Fitting a nanobody to a bacterial DUF4440 domain-containing protein

The chemical problem at this site on a bacterial DUF4440 domain-containing protein was that greasy side chains from a helix and several strands lay beside loops rich in proline and glycine. A binder has to cover such nonpolar surface while leaving nearby backbone groups with hydrogen-bond partners. The structures and changes in binding described here were all computed, and none was measured.

Target sequence: MSLKDISAVNRQFEQAVRDADMDLLASLYTSDAIALPPDGPVVRGRSGIKQMWTAITQQAGLTDVRLHTLDYEQSSRTGCEVGEATLTLSGGTAVVKYVVAWKRSKGVWRLHRDIWNTKGA

Starting nanobody: QVQLVESGGGLVQAGGSLRLSCAASRRSLYNYAVAWFRQAPGKEREFVAKIVNPISYTTYGDSVKGRFTISRDNAEYLVYLQMDSLKPEDTAVYYCAASKGLITDGGDTPDAYWGQGTQVTVSS

Predicted complex (target, then binder):
């Protein structure tokens, strides 16, 4: 009922990245999801989010992601996750910190709003 | 078609600084990996720096690490190369390249767009 609900989806996210399955990755988001990458335009919907993750994979050689939840609160239909992601890229690793607003619909939890920036020094 | 234009090159004394800019003629470079390469006469093209958006991932060639910084403006129309503590061996034509795919350190990226280059000359 708590962290377990989104943890399963986060493991699917990690697996989708390892498999380079950008269709599966995008399906983990709601159909009207919004992503807010740093220093860039607002990314809307599954198709925009798929294009964004495809570009990251192609341009940076993304092969793995590890998601680590730092904080989580949820109700029956919504959740708020604060976390860190470690990305494995062709040139090394990058770490971002993120907030994800989660939404449950028809028993399925999906990423609804997704914002991140670099962890910094 | 994406056409890239470098600017900001010139003559500078050793120990000085320059900032190079790379712009696309008709679009933002946000959705592109952008890299700087340089080539001195009689030498092979050398990787200088790369930035990948949206995660702001940057890498540097060993010879410039700690002295050069690649960045972009907030509007994502320009990519900069800040070159500090310049040495005579930094003298070269500097090229920017952009691709929606991976740009390798050797620059063998057939679908990349390349600028025509800007000369940087560092005098002793």
């Amino acid at each position: 009922m708590s962290l377990k609900d989104i943890s399963a989806v986060n493991r699917q996210f990690e697996q989708a990245v390892r498999d380079a399955d950008m269709d599966l990755l995008a399906s983990l988001y709601t159909s009207d999801a919004i992503a807010l990458p740093p220093d860039g335009p607002v990314v809307r919907g599954r198709s925009g989010i798929k294009q964004m993750w495809t570009a990251i994979t192609q341009q940076a050689g993304l092969t793995d992601v590890r998601l680590h939840t730092l904080d989580y609160e949820q109700s029956s239909r919504t959740g708020c996750e604060v976390g860190e992601a470690t990305l494995t890229l062709s040139g090394g690793t990058a770490v971002v910190k993120y907030v994800v607003a989660w939404k449950r619909s028809k028993g399925v939890w999906r990423l609804h709003r997704d914002i991140w920036n670099t962890k910094g020094a | 078609q994406v056409q890239l234009v470098e600017s900001g090159g010139g003559l500078v004394q050793a120990g000085g600084s320059l900032r190079l800019s790379c712009a696309a003629s008709r679009r933002s470079l946000y959705n592109y990996a952008v890299a700087w390469f340089r080539q001195a006469p009689g030498k092979e093209r050398e990787f200088v720096a790369k930035i990948v958006n949206p995660i702001s991932y940057t890498t540097y060639g060993d010879s410039v690490k700690g002295r050069f910084t690649i960045s972009r403006d907030n509007a994502e129309y320009l990519v900069y190369l800040q070159m500090d503590s310049l040495k005579p061996e930094d003298t070269a034509v500097y090229y920017c390249a952009a691709s929606k795919g991976l740009i390798t350190d050797g620059g063998d990226t057939p679908d990349a767009y390349w600028g025509q280059g800007t000369q940087v000359t560092v005098s002793s």

Numbering runs sequentially along each chain, with no antibody scheme. At the start, binder Tyr30 in CDR1 lay against target Gly40 and Pro41, and framework Arg72 formed a salt bridge with target Asp39. In CDR2, Ile55 met target Ile56, Leu87 and Leu89, while Tyr57 reached the loop around target Gly91. All three CDRs touched Gln59 on the target helix.

In round 1, Pro54 to Thr, Thr59 to Gln and Thr109 to Asp together improved predicted binding and were carried forward. In CDR2, Pro54 had rested on target Pro37 and Ile56. Thr54 kept the Ile56 contact and added a backbone hydrogen bond to target Trp116, perhaps because removing the proline ring freed the backbone. Binder Gln59 only grazed target Gly91, and position 109 in CDR3 made no lasting contact. Elsewhere, binder Tyr30 gained packing and a hydrogen bond at target Pro38, binder Ser56 settled on target Thr118, and binder Ala33 lost its hydrogen bond to target Gln59. This round alone could not apportion the credit.

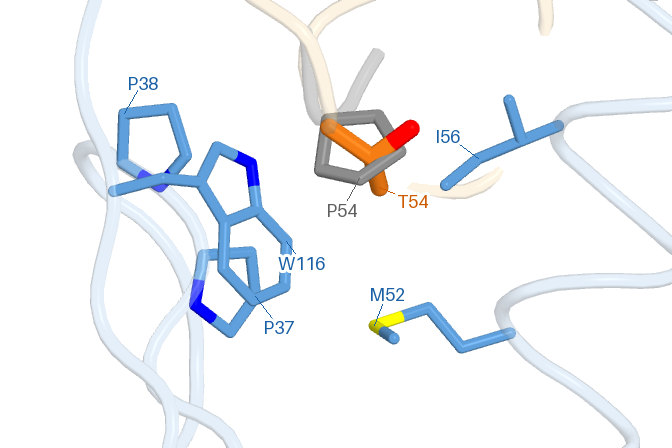
Binder Pro54 to Thr, with the old side chain in gray, the new one in orange, and target Pro37, Pro38, Met52, Ile56 and Trp116 in blue. Each close-up shows one of several predicted models, with close polar atoms joined by dashes; the text follows the consensus of the predictions, so the two can differ.

In round 2, Ser56 to Gly made the binder worse at holding the target, according to the prediction, and was dropped. Glycine gave up the packing on target Thr118. Binder Thr54 also lost hold of target Ile56 and Trp116, and binder Tyr30 stopped packing against target Pro38, suggesting that the serine helped steady its surroundings.

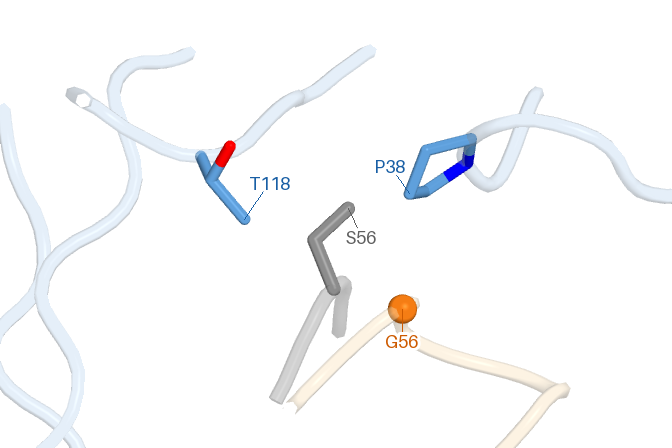
Binder Ser56 to Gly, with target Pro38 and Thr118.

With Thr104 to Asp in round 3, modelled binding moved upward, and the substitution was kept. This CDR3 position had no stable contact with the target before or after, so the contacts did not explain the gain.

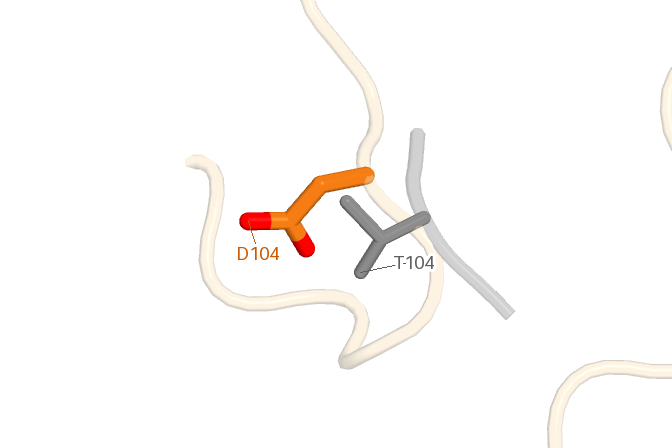
Binder Thr104 to Asp, with no target residue near enough to draw.

With Ser56 to His, Tyr57 to Leu and Gly101 to Ile in round 4, the binder was predicted to hold the target far less firmly, and it could not be placed reliably. Tyr57 had covered target Leu89 and Gly91 and hydrogen-bonded to the backbone of Gly91 and Gly92, which a leucine side chain cannot do. Added bulk at position 56, beside target Thr118, or at position 101 in CDR3, beside the target helix, may also have contributed.

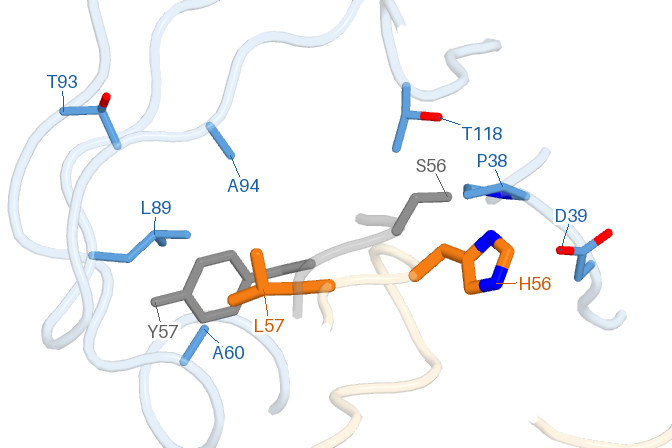
Binder Tyr57 to Leu and Ser56 to His, with target residues including Pro38, Leu89, Ala94 and Thr118.

Round 5 repeated Ser56 to Gly, now with Asp104 present, and the computed interaction was again undermined. Gly56 left target Thr118 and merely brushed Pro38, while binder Tyr30 lost its hydrogen bond to target Pro38 and its packing on Pro38 and Asp39. A new hydrogen bond from binder Asp104 to target Ser90 did not make up the difference.

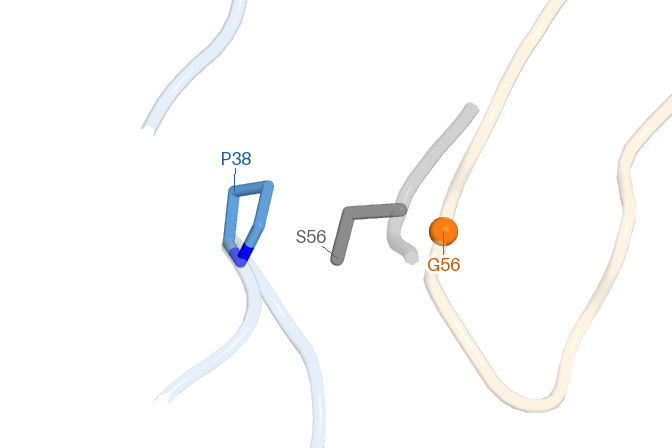
Binder Ser56 to Gly near target Pro38, with the old binder laid onto the new pose.

When introduced in round 6, Gly101 to Thr had essentially no effect on predicted binding and was not adopted. Glycine had skimmed target Gln58 and Gln59, whereas threonine packed against Gln58. There appeared to be room for a modest side chain, but little reward for leaning on a flexible, polar glutamine.

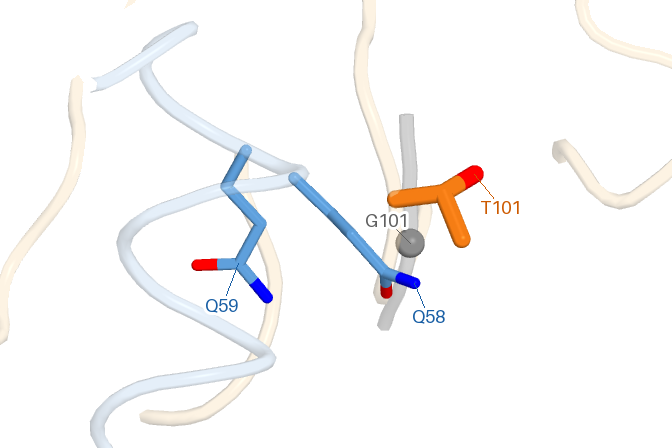
Binder Gly101 to Thr, with target Gln58 and Gln59.

In round 7, Asn31 to Gly, Ser56 to Gly and Gly107 to Ser left the binder worse at holding the target in the prediction, and the pose shifted. In CDR1, Asn31 had lightly touched target Pro41 and Gln59, and Gly31 now made a backbone hydrogen bond to that glutamine. Position 107 in CDR3 stayed out of steady contact. Binder Tyr57 picked up target Ala60, and binder Asp104 bonded to target Ser90. However, position 56 again lost target Thr118, and binder Tyr30 lost target Pro38 and Asp39. The resemblance to round 5 made Gly56 the likeliest cause.

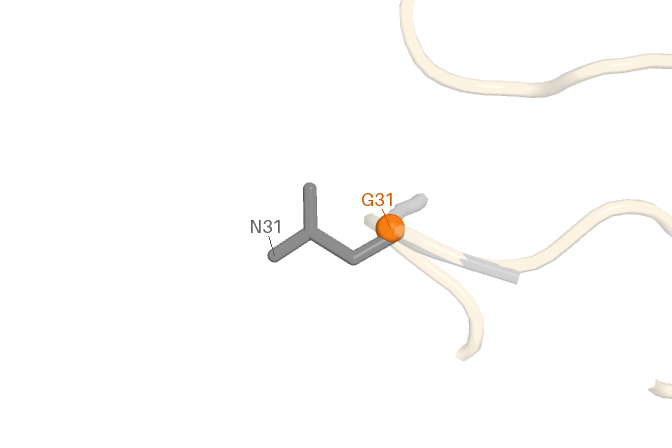
Binder Asn31 to Gly, with the old binder laid onto the new pose and no target residue near enough to draw.

After Ile55 to Leu, Ser56 to Pro and Gly101 to Ala in round 8, modelled binding fell below that of the best design so far. Leu55 still met target Ile56 and Leu89 and added a backbone hydrogen bond to Trp116. Pro56 lay on target Pro38 instead of Thr118, and Ala101 touched the helix as faintly as glycine had. Losing the Thr118 contact or reshaping the side chain at 55 could have outweighed the new bond.

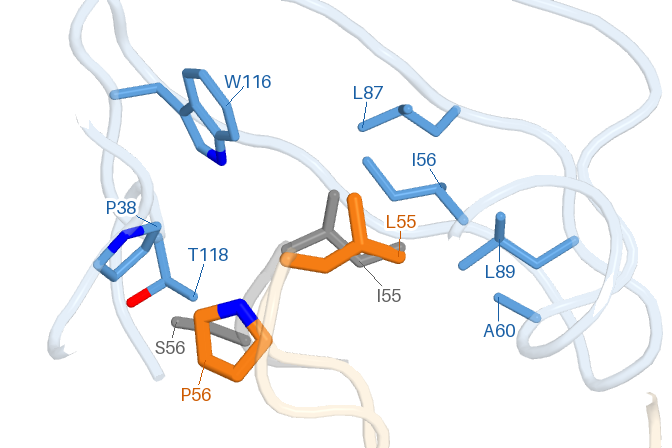
Binder Ile55 to Leu and Ser56 to Pro, with target residues including Pro38, Ile56, Leu89, Trp116 and Thr118.

With Val52 to Asn, Lys100 to Asn and Gly101 to Ala in round 9, the predicted hold was far less firm, and no trustworthy pose emerged. Val52 in CDR2 had sat against target Gln59 and Ala60, and Lys100 in CDR3 had made a backbone hydrogen bond to the same glutamine. Burying a polar amide in place of valine was a plausible cost, although it was not tested separately.

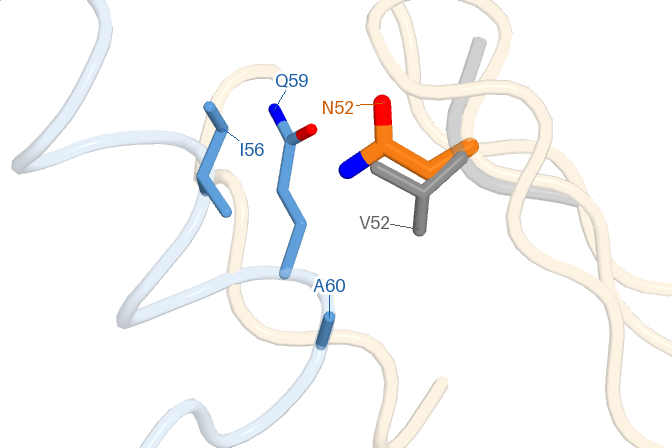
Binder Val52 to Asn laid onto the earlier design's pose, with target Ile56, Gln59 and Ala60.

Once Tyr30 to His was made in round 10, the computed interaction was severely undermined. Tyrosine had stretched along target Pro38, Asp39, Gly40 and Pro41 and hydrogen-bonded to the Pro38 backbone. Histidine kept only Pro41. Binder Thr54 also lost target Ile56 and Trp116, and binder Ile55 lost target Leu89, though binder Tyr57 gained target Ala60. Aromatic rings stack well on prolines, and the shorter, more polar histidine probably could not span this loop.

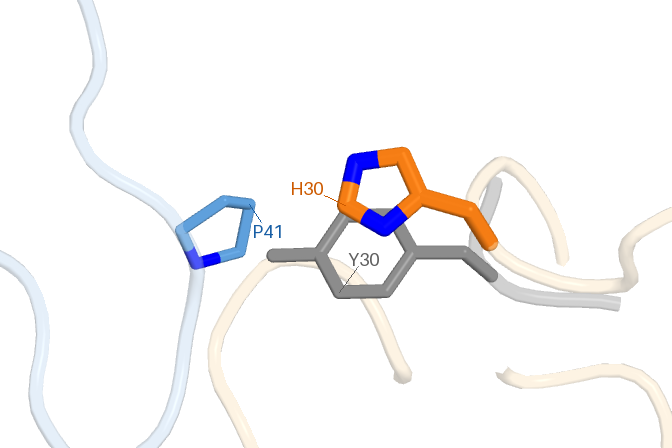
Binder Tyr30 to His near target Pro41, with the old binder laid onto the new pose.

In round 11, Ile55 to Val greatly impaired predicted binding and left the binder's placement uncertain. Isoleucine had nestled against target Ile56 and Leu89. Valine is also hydrophobic and branched but has one carbon fewer, so this patch seemed to demand reach as well as nonpolar character.

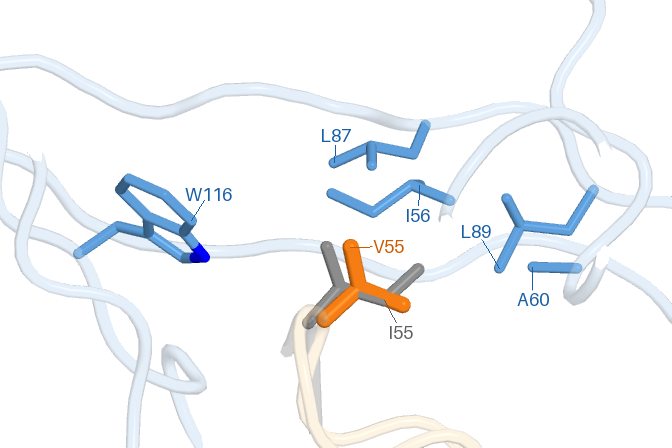
Binder Ile55 to Val, with target Ile56, Ala60, Leu87, Leu89 and Trp116.

In round 12, binder Gln59 to Thr made the design worse at holding the target, according to the prediction. This reversed one substitution from round 1 and showed that glutamine was preferred in this background. The contacts did not reveal why, since threonine packed against target Gly91 where glutamine had hardly reached it.

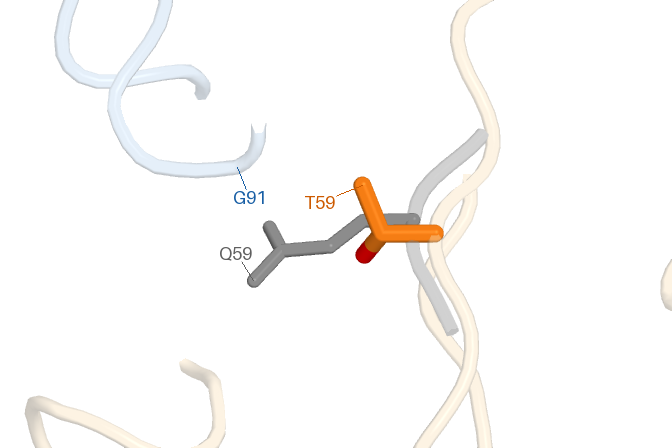
Binder Gln59 to Thr, with target Gly91.

After Val52 to Ala, Thr54 to Asn and Ser56 to Gln in round 13, modelled binding dropped sharply, with no dependable pose. Val52 had contacted target Gln59 and Ala60, Thr54 target Ile56 and Trp116, and Ser56 target Thr118. Shrinking the first while enlarging the others probably spoiled the fit of CDR2, but no single substitution could be blamed.

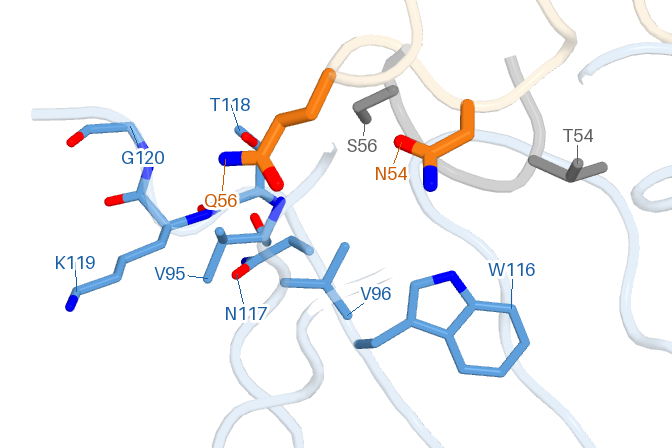
Binder Thr54 to Asn and Ser56 to Gln laid onto the earlier design's pose, with target residues including Val96, Trp116 and Thr118.

With Tyr30 to Asp in round 14, the binder was expected to hold the target far less firmly, and its position could not be settled. Aspartate removed the ring that had covered the target loop from Pro38 to Pro41, along with the hydroxyl suited to bonding its backbone. Its negative charge may also have been unwelcome near target Asp39.

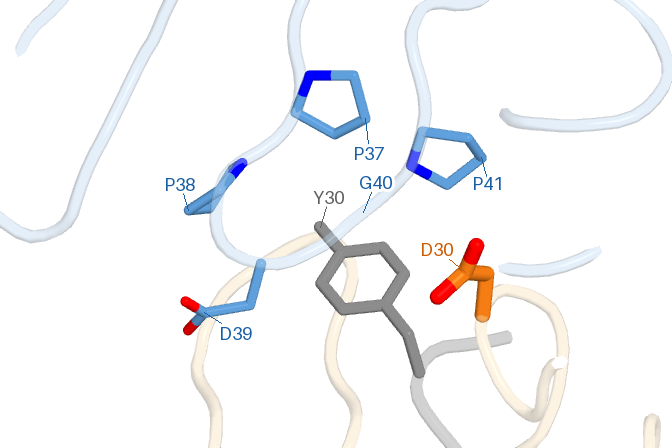
Binder Tyr30 to Asp, with target Pro37, Pro38, Asp39, Gly40 and Pro41.

When introduced into the binder in round 15, Ala33 to Pro, Gln59 to Thr and Ser99 to Ile badly impaired predicted binding and gave no credible pose. Ala33 in CDR1 had packed against target Gln59, and Ser99 in CDR3 had just reached it. A rigid proline or a bulky isoleucine may have crowded that spot, adding to the cost already seen for threonine at binder position 59.

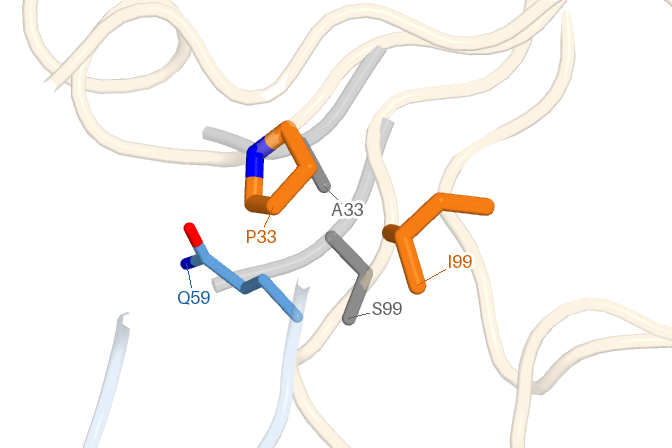
Binder Ala33 to Pro and Ser99 to Ile laid onto the earlier design's pose, with target Gln59.

In round 16, Asn31 to Gly, Leu102 to Arg and Asp108 to Gly made the binder better at holding the target in the prediction, replacing the round 3 design as the best design so far. Gly31 exchanged the asparagine's glancing contacts for a backbone hydrogen bond to target Gln59, as in round 7, but now with binder Ser56 intact. In CDR3, position 102 still only brushed target Gln58, and position 108 had no stable contact either way. The hydrogen bond may have helped, but so might the more positive charge on CDR3.

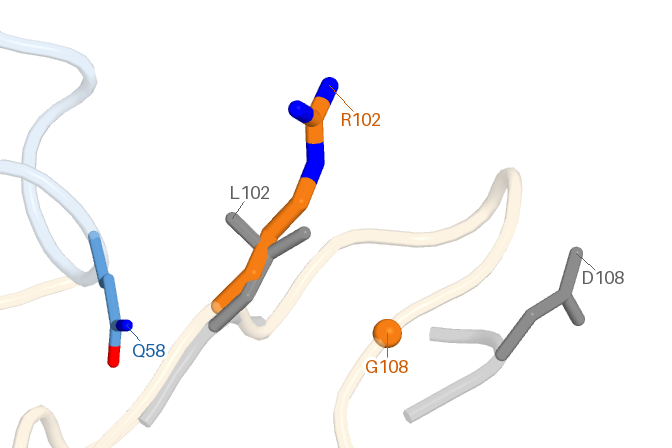
Binder Leu102 to Arg and Asp108 to Gly, with target Gln58.

After Gly31 to Val, Val52 to Tyr and Gly101 to Glu in round 17, modelled binding moved steeply downward, and the complex could not be placed with confidence. Gly31 had bonded to target Gln59, Val52 had packed against it, and Gly101 had grazed it. Each replacement was larger, so crowding around the helix was a reasonable guess.

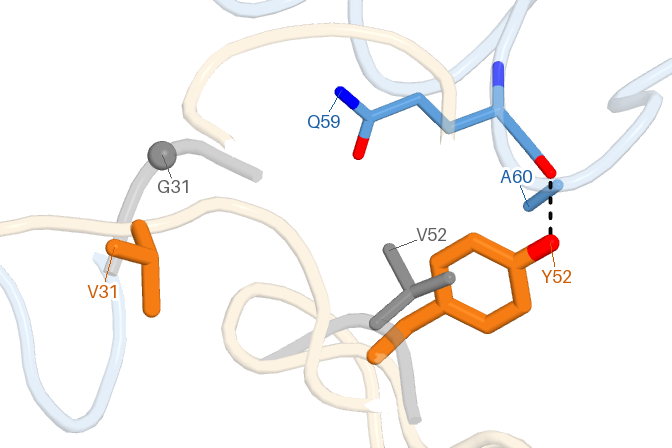
Binder Val52 to Tyr and Gly31 to Val, with target Gln59 and Ala60.

The best design overall came from round 16 and carried Asn31 to Gly, Pro54 to Thr, Thr59 to Gln, Leu102 to Arg, Thr104 to Asp, Asp108 to Gly and Thr109 to Asp. It was predicted to bind far better than the start, with moderate confidence in its modelled interface.

Final nanobody: QVQLVESGGGLVQAGGSLRLSCAASRRSLYGYAVAWFRQAPGKEREFVAKIVNTISYTQYGDSVKGRFTISRDNAEYLVYLQMDSLKPEDTAVYYCAASKGRIDDGGGDPDAYWGQGTQVTVSS

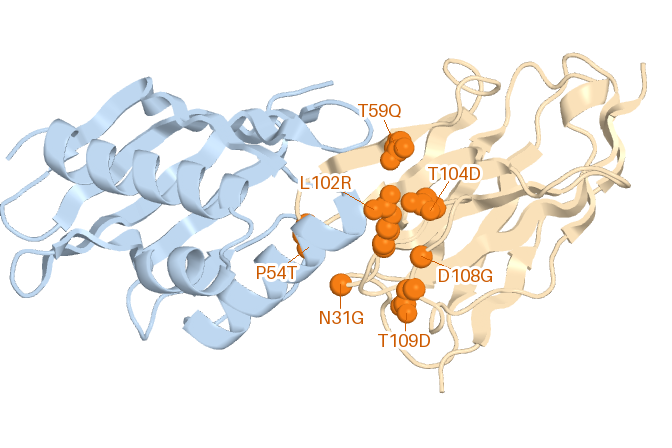
The whole final complex, with the target in pale blue, the binder in pale orange, and side chains that differ from the start as orange spheres.

Against this target, the predictions favored an interface carried mainly by CDR1 and CDR2. The clearest preferences were for tyrosine at binder position 30, spanning the proline-rich loop and bonding to its backbone, isoleucine at 55, reaching target Ile56, Leu87 and Leu89, and serine at 56, resting on target Thr118. Glutamine at binder position 59 and aspartate at 104 were each favored over threonine for reasons the contacts left open. Support for binder Thr54 beside target Trp116, and for binder Tyr57 on target Leu89 and Gly91, came only from combined substitutions. The same was true around target Gln59, where the best design used compact Gly31, Ala33 and Val52, with hydrogen bonds from Gly31, Lys50 and Lys100. The predictions argued against replacing the tyrosine at binder position 30 with a smaller polar residue, shortening Ile55, putting glycine at 56, or loading several larger side chains around the target helix.